# A nanobody against a resolvase N-terminal domain

The target is the N-terminal domain of a resolvase from Pseudomonadota, and the binder is a 125-residue nanobody.

Target sequence: MANQRIGYVRVSSLNQNPERQLDGIKLDKVFTDKASARNTNRPQLQAALNHIRSGDTLIVHSMDRLARNVEDMVKLVREMNDRGVSVNSLRRI

Starting nanobody: QVQLVESGGGVVQTGDSLMLSCTVSGHTSSINAMGWFRQTPRKQREFVAAIRTSDDSTIYGNSVKGRFTVSRDNAKNMVYLRMNSLKPEDTAVYFCAVALFPFKGDNIKPHVLYWGQGTQVTVSS

Predicted complex (target, then binder):
């Protein structure tokens, strides 16, 4: 299925509701990671990246959901763009 | 893929004006700033000017403030650099750049997603 809108959400265990991060956005599928003191990995982000195809859009609330540092954010966005995938952030920087 | 193509470079005289253009094509949804850098053969790439895509706010390097103006045309995905009162010191290759985050002074190279190929500006005495 081309041109899907794929959401990625990363929440802390304490105060966030995944639905509220992307509230009001039409999405075909959502991948959610839960951050904790013991687990900083992003396995559902990797699953989202494996699911996404050329023509799809990856939607996040803000770019800091994708990586821990700016260098990794830039690398990921370049990779997605090179695959023909648009990366949209709802929050302005 | 995102591609940046600069145009408008050339040879001019001290005091002249020149306008550079950059066409940005491809997947632009991740771009939050557009701008210009310049480089001479013996120096590192210097920040010149940038514009934030969300509100068109601008920032300039100290050496060009008051003389250069950055602007853009959102409908055409173009960014411009109007260079007034050119000096021999402005001689450089000018690069268009687009970035994931808004430019913030000269600490912006890590934020650049794509660079253009560059266009030469030469200012004669």
């Amino acid at each position: 299925m081309a041109n899907q809108r794929i959401g990625y959400v990363r929440v802390s265990s304490l105060n966030q509701n995944p639905e509220r991060q992307l509230d009001g956005i039409k999405l075909d599928k959502v991948f959610t990671d839960k951050a904790s003191a013991r687990n900083t990995n992003r396995p559902q982000l990797q699953a989202a990246l494996n699911h996404i195809r050329s023509g799809d859009t990856l939607i996040v609330h803000s770019m800091d959901r994708l990586a821990r540092n700016v260098e990794d954010m830039v690398k990921l966005v370049r990779e997605m763009n090179d695959r023909g995938v648009s990366v949209n952030s709802l929050r302005r920087i | 893929q995102v591609q940046l193509v600069e145009s408008g470079g050339g040879v001019v005289q001290t005091g002249d004006s020149l306008m550079l253009s950059c066409t940005v094509s491809g997947h632009t949804s991740s771009i939050n700033a557009m701008g210009w850098f310049r480089q001479t053969p013996r120096k590192q790439r210097e920040f010149v000017a940038a514009i934030r895509t969300s509100d068109d706010s601008t920032i300039y390097g100290n050496s060009v403030k008051g003389r250069f103006t950055v602007s853009r045309d959102n409908a055409k995905n173009m960014v411009y650099l109007r260079m007034n009162s050119l000096k021999p010191e402005d001689t450089a290759v000018y690069f268009c750049a687009v970035a994931l985050f808004p430019f913030k002074g000269d600490n912006i190279k890590p934020h650049v997603l794509y660079w253009g190929q560059g266009t030469q500006v030469t200012v004669s005495s």

The site on the target combines a hydrophobic helical face (M63, V70, M73, V74, V77), a polar helix end (R78, N81, D82) and the stretch from G84 to N88, with R92 and I93 at the chain's end. Numbering is sequential along each chain, without an antibody scheme, and all mutations are in the binder. The structures and binding effects are model predictions, so experiments could show something different.

## CDR3 on the helical face

Step 1, L100D, is predicted to diminish binding relative to the starting design. The leucine rests against target M63, M73 and V74, while the aspartate variant has no reliable pose. Burying a charge among these nonpolar side chains is probably costly.

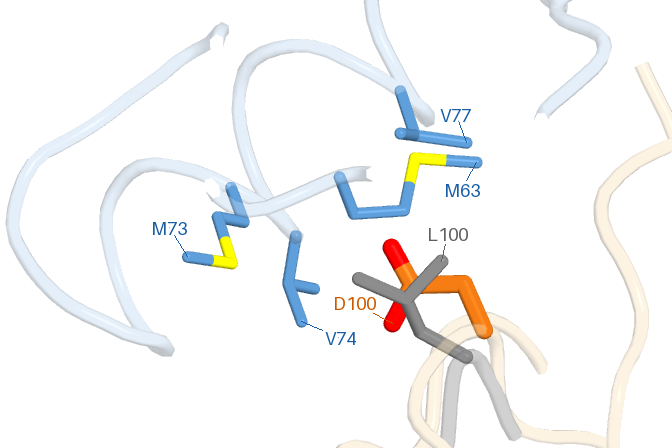
L100D overlaid on the earlier pose near target M63, M73, V74 and V77, with the old side chain gray, the new one orange and target residues blue. In every panel, a dashed line is a polar contact in that particular model; the text goes by what most predictions agree on, which may be fewer bonds.

With F101G in step 2, computed binding goes down. The phenylalanine covers target M63, V70, M73 and I93, and without it the complex is uncertain. The starting design appears to rely on that hydrophobic cover.

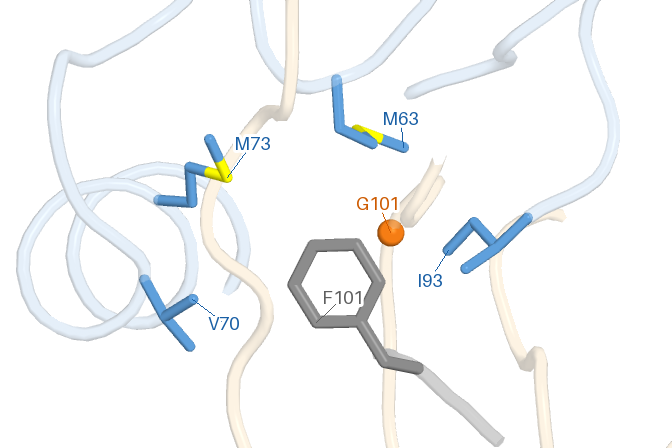
F101G overlaid on the earlier pose, with target M63, V70, M73 and I93.

## The CDR1 edge and the flanks of CDR3

H27G, in step 3, leaves predicted binding about the same. The CDR1 histidine touches target G84 and hydrogen-bonds to S86, whereas glycine makes no lasting contact. These edge interactions seem to contribute little here, and the starting design stays the running best.

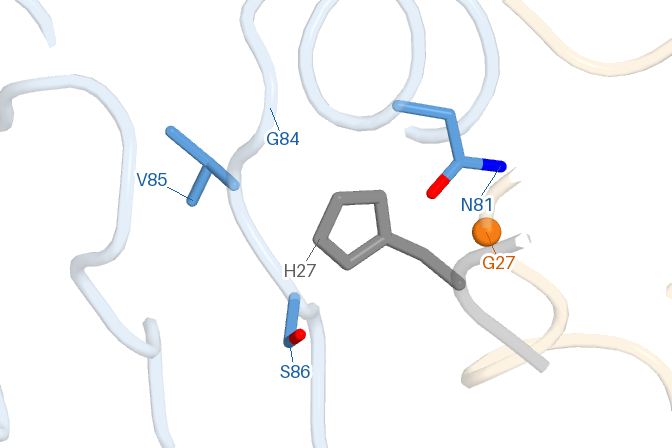
H27G beside target N81, G84, V85 and S86.

Step 4, V112W, underperforms in silico. The valine hydrogen-bonds to target R78 through its backbone, and the variant cannot be placed with confidence. Tryptophan has the same backbone, so the contact does not explain the result, though its bulk may disturb the loop.

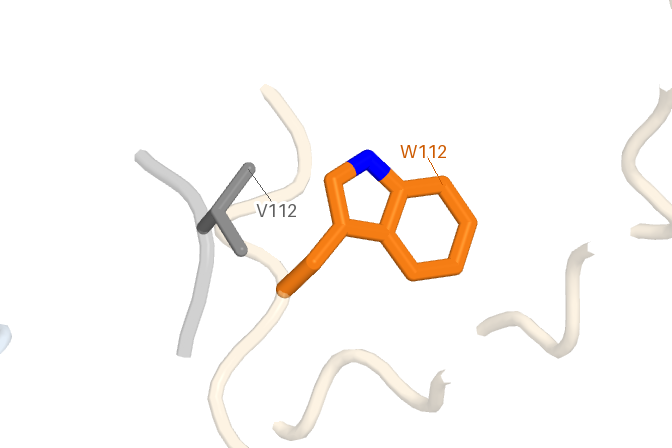
V112W, with no target residue close enough to draw.

In step 5, A99G is predicted to boost binding, and it becomes the running best. Neither alanine nor glycine has a steady contact with the target, but the interface shifts. Binder H27 gains a backbone hydrogen bond to target N81, binder S29 bonds to target S86, and binder H111 reaches target V74. Meanwhile, binder L100 loses its contacts with target M63, M73 and V74. Glycine's flexibility may let CDR3 settle differently.

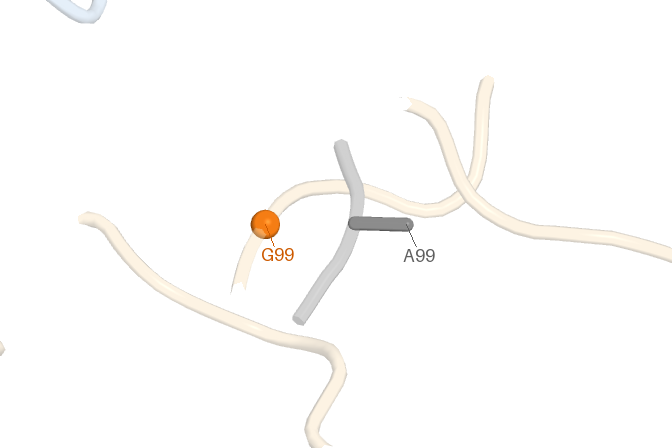
A99G, with no target residue near enough to be shown.

Step 6 makes H111Y and comes out far behind in the prediction. The histidine lies against target V70 and V74, and the tyrosine variant yields no dependable pose. Tyrosine can suit such a surface, so the difficulty may lie in fitting a larger ring into this version of the loop.

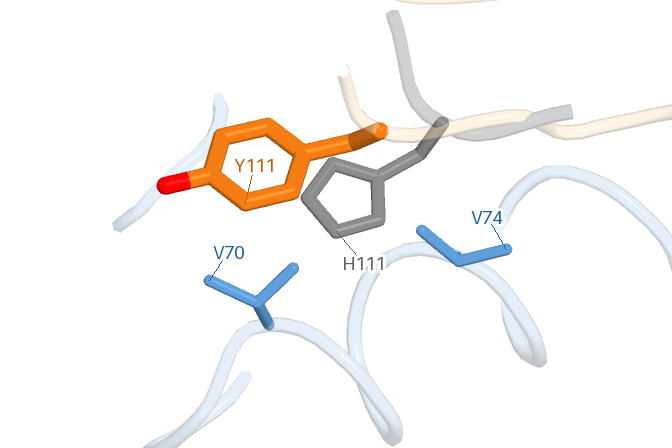
H111Y with target V70 and V74.

## The helix end and the surrounding loops

Step 7 combines S30F, F103Q and L113A and is predicted to bind far worse. In the running best, S30 hydrogen-bonds to the backbone of target V87, and F103 touches target S62. Binder L113 sits on target V74, V77 and R78, with a backbone bond to R78. The variant's placement is uncertain. Losing the serine hydroxyl or the leucine's bulk could each account for this, but their effects cannot be separated.

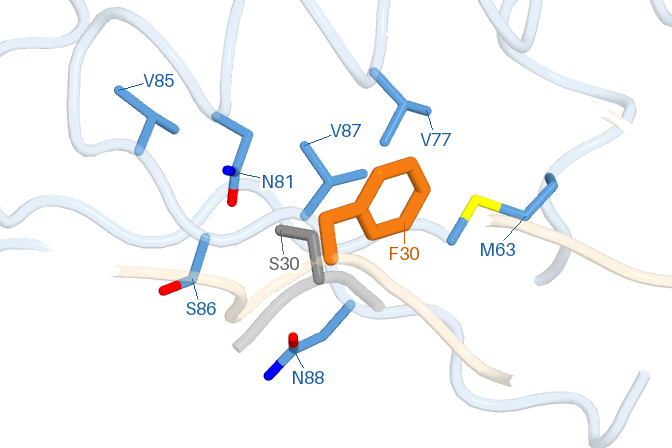
S30F overlaid on the earlier pose, with target M63, V77, N81 and V85 to N88.

Computed binding goes down sharply in step 8, with P102D, D106L and Y114L, and no reliable pose emerges. Binder P102 only grazes target I93, and binder D106 has no steady partner. Binder Y114 lies against target R78 and D82 and hydrogen-bonds to N81 and D82. Leucine offers neither a ring nor a polar group there, although an aspartate near the hydrophobic I93 could also hurt.

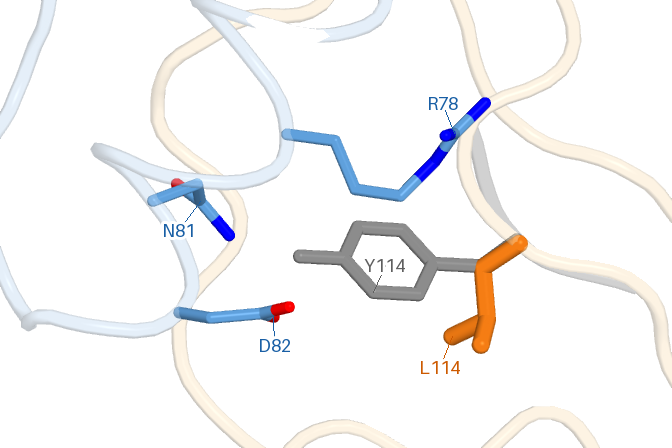
Y114L overlaid on the earlier pose, with target R78, N81 and D82.

Step 9, with S29G, F103Y and Y114T, underperforms by a wide margin in silico. The replaced residues had bonded to target S86, touched S62 and engaged the helix end, respectively, and the new complex is uncertain. Threonine has a hydroxyl but may be too short to stand in for tyrosine.

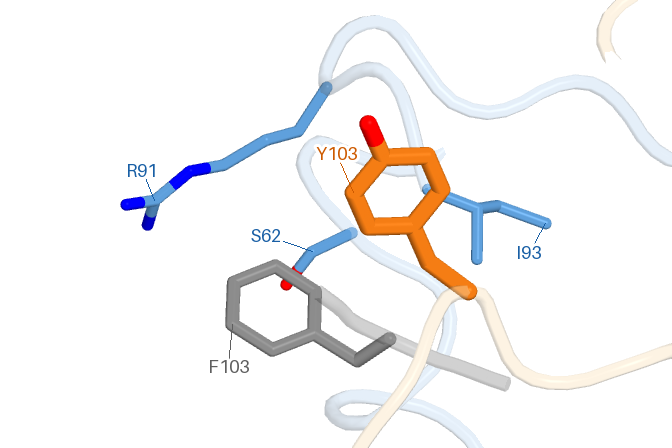
F103Y overlaid on the earlier pose, with target S62, R91 and I93.

D55L, K104R and Y114F together, in step 10, are predicted to diminish binding greatly. Binder D55 has no lasting contact at this stage, and binder K104 sits near target R91, a like-charge pairing that arginine would preserve. Phenylalanine keeps the ring at 114 but drops the hydroxyl. Again there is no trustworthy pose. The substitutions at 114 together suggest that tyrosine suits this spot, though none is tested alone.

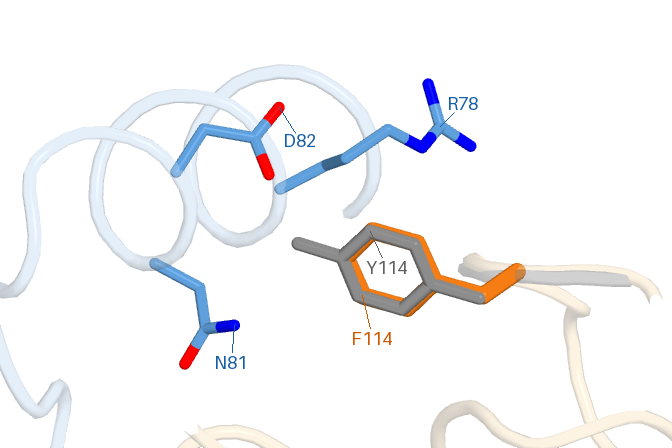
Y114F overlaid on the earlier pose, with target R78, N81 and D82.

Step 11 brings A33L, F103L and K104F, and the design is predicted to bind much worse. Binder A33 has no steady target contact, F103L changes the residue next to target S62, and K104F removes the positive charge near target R91. Any relief of repulsion is evidently not enough, and with no dependable pose the cause stays unclear.

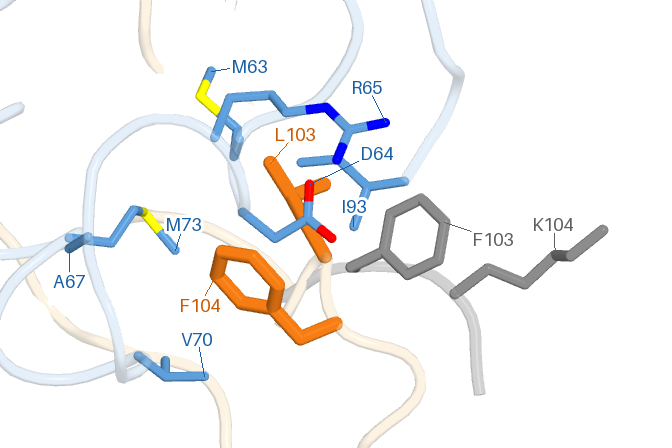
K104F and F103L overlaid on the earlier pose, with target M63, D64, R65, A67, V70, M73 and I93.

## CDR1 and CDR3 across the site

Step 12 joins S29G, F101G and H111Y and comes out ahead in the prediction, becoming the running best. Binder residue 29 trades its bond to target S86 for light contact with N81, S86, V87 and N88. Binder F101, by now touching only target I93, gives way to a glycine with no steady contact. Binder Y111 rests on target V70 and V74, as histidine did. In CDR1, H27 gains contact with target V85 and a hydrogen bond to its backbone, and S30 gains a backbone bond to target N81.

F101G and H111Y each lowered predicted binding alone, so context matters. The phenylalanine has less to lose than in the starting design, and the new glycines may let the loops accommodate tyrosine. No single mutation can take the credit.

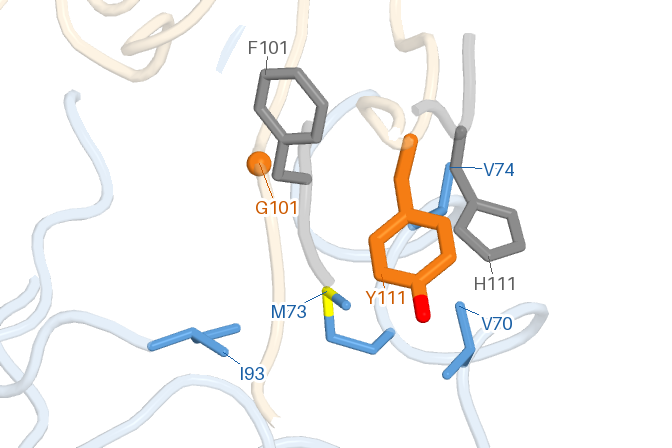
H111Y and F101G with target V70, M73, V74 and I93.

In step 13, F103W, Y111F and L113M send computed binding down. Tryptophan brushes target I93 as phenylalanine did, and F111 keeps the contacts with target V70 and V74. Methionine at 113 touches target V77, R78 and N81, but lacks leucine's contact with V74 and its backbone bond to R78. Binder H27 also loses its bond to the target V85 backbone. The altered fit at 113 is a plausible cause, though it is not isolated.

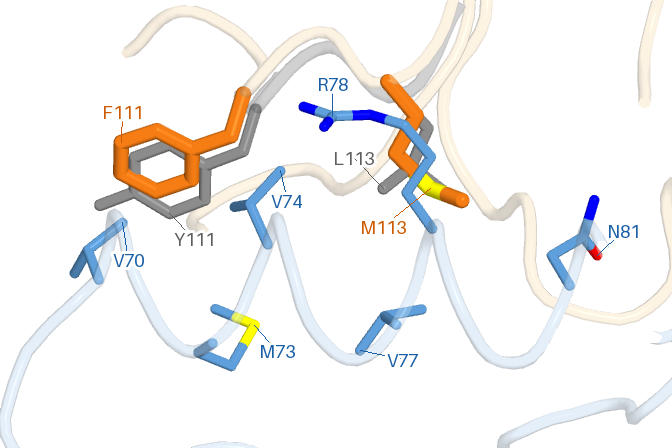
L113M and Y111F with target V70, M73, V74, V77, R78 and N81.

Step 14, made of S30F, S54G and F103I, is predicted to bind far worse and gives no reliable pose. Binder S54 and F103 only skim target R92 and I93, respectively. Binder S30, however, nestles against target N81 and V87, hydrogen-bonding to N81 and to the backbones of V85 and V87. Phenylalanine probably crowds this spot and cannot supply the hydroxyl's bonds, an inference that also fits step 7.

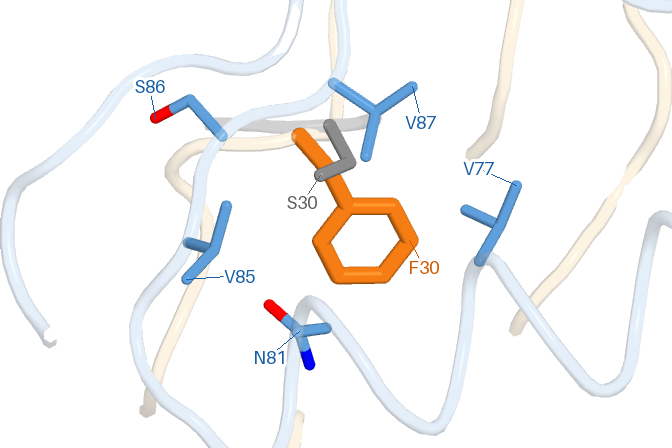
S30F with target V77, N81, V85, S86 and V87.

## The rim and center of the helical face

P110K, in step 15, outperforms the running best in silico and replaces it. Proline has no steady target contact, whereas lysine leans on target V70, presumably through its hydrocarbon stem. Removing proline may also free the backbone. The gain comes even though binder Y111 loses target V74 and binder H27 loses its bond to the target V85 backbone.

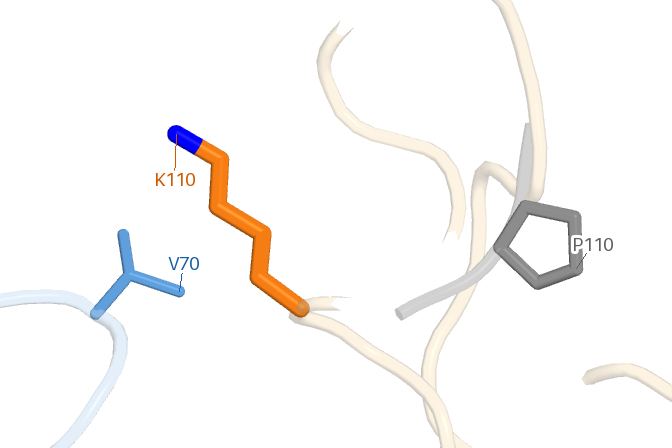
P110K with target V70, the old binder overlaid on the new pose.

Step 16, L100I, leaves computed binding essentially unchanged and is not carried forward. By this stage the leucine contacts target M73, V77 and I93, and isoleucine does the same, although binder K110 loses touch with target V70. Either hydrophobic shape seems acceptable here.

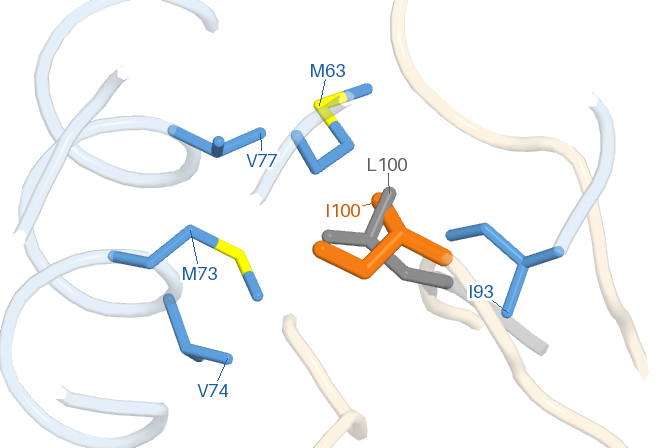
L100I with target M63, M73, V74, V77 and I93.

## The whole interface

The best design is the one from step 15, carrying S29G, A99G, F101G, P110K and H111Y. It is predicted to bind far better than the start, with a confidently modelled interface. Its CDR2 meets target R92, which forms a salt bridge with binder D55 and also lies against the like-charged binder R52.

Final nanobody: QVQLVESGGGVVQTGDSLMLSCTVSGHTGSINAMGWFRQTPRKQREFVAAIRTSDDSTIYGNSVKGRFTVSRDNAKNMVYLRMNSLKPEDTAVYFCAVGLGPFKGDNIKKYVLYWGQGTQVTVSS

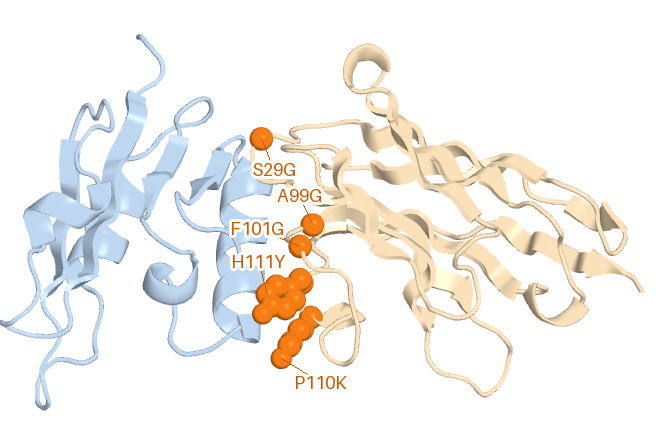
The final complex, with the target pale blue, the binder pale orange and side chains that differ from the start as orange spheres.

The predictions favor nonpolar cover for the target's helical face: leucine or isoleucine at binder position 100 against M73, V77 and I93, and leucine at 113 against V74, V77 and R78. Lysine at 110 and tyrosine at 111 meet target V70, though tyrosine is favored only alongside glycines at 29 and 101. Glycine at 99 helps without a contact of its own.

The polar part of the site appears to want hydrogen-bond partners. These are a small serine at binder position 30 for target N81 and the V85 and V87 backbones, tyrosine at 114 for target N81 and D82, and the backbone of 112 and 113 for target R78.

The predictions disfavor aspartate at 100 and tryptophan at 112. On the weaker evidence of combined mutations, they also disfavor a bulky ring at 30 and replacing L113 or Y114.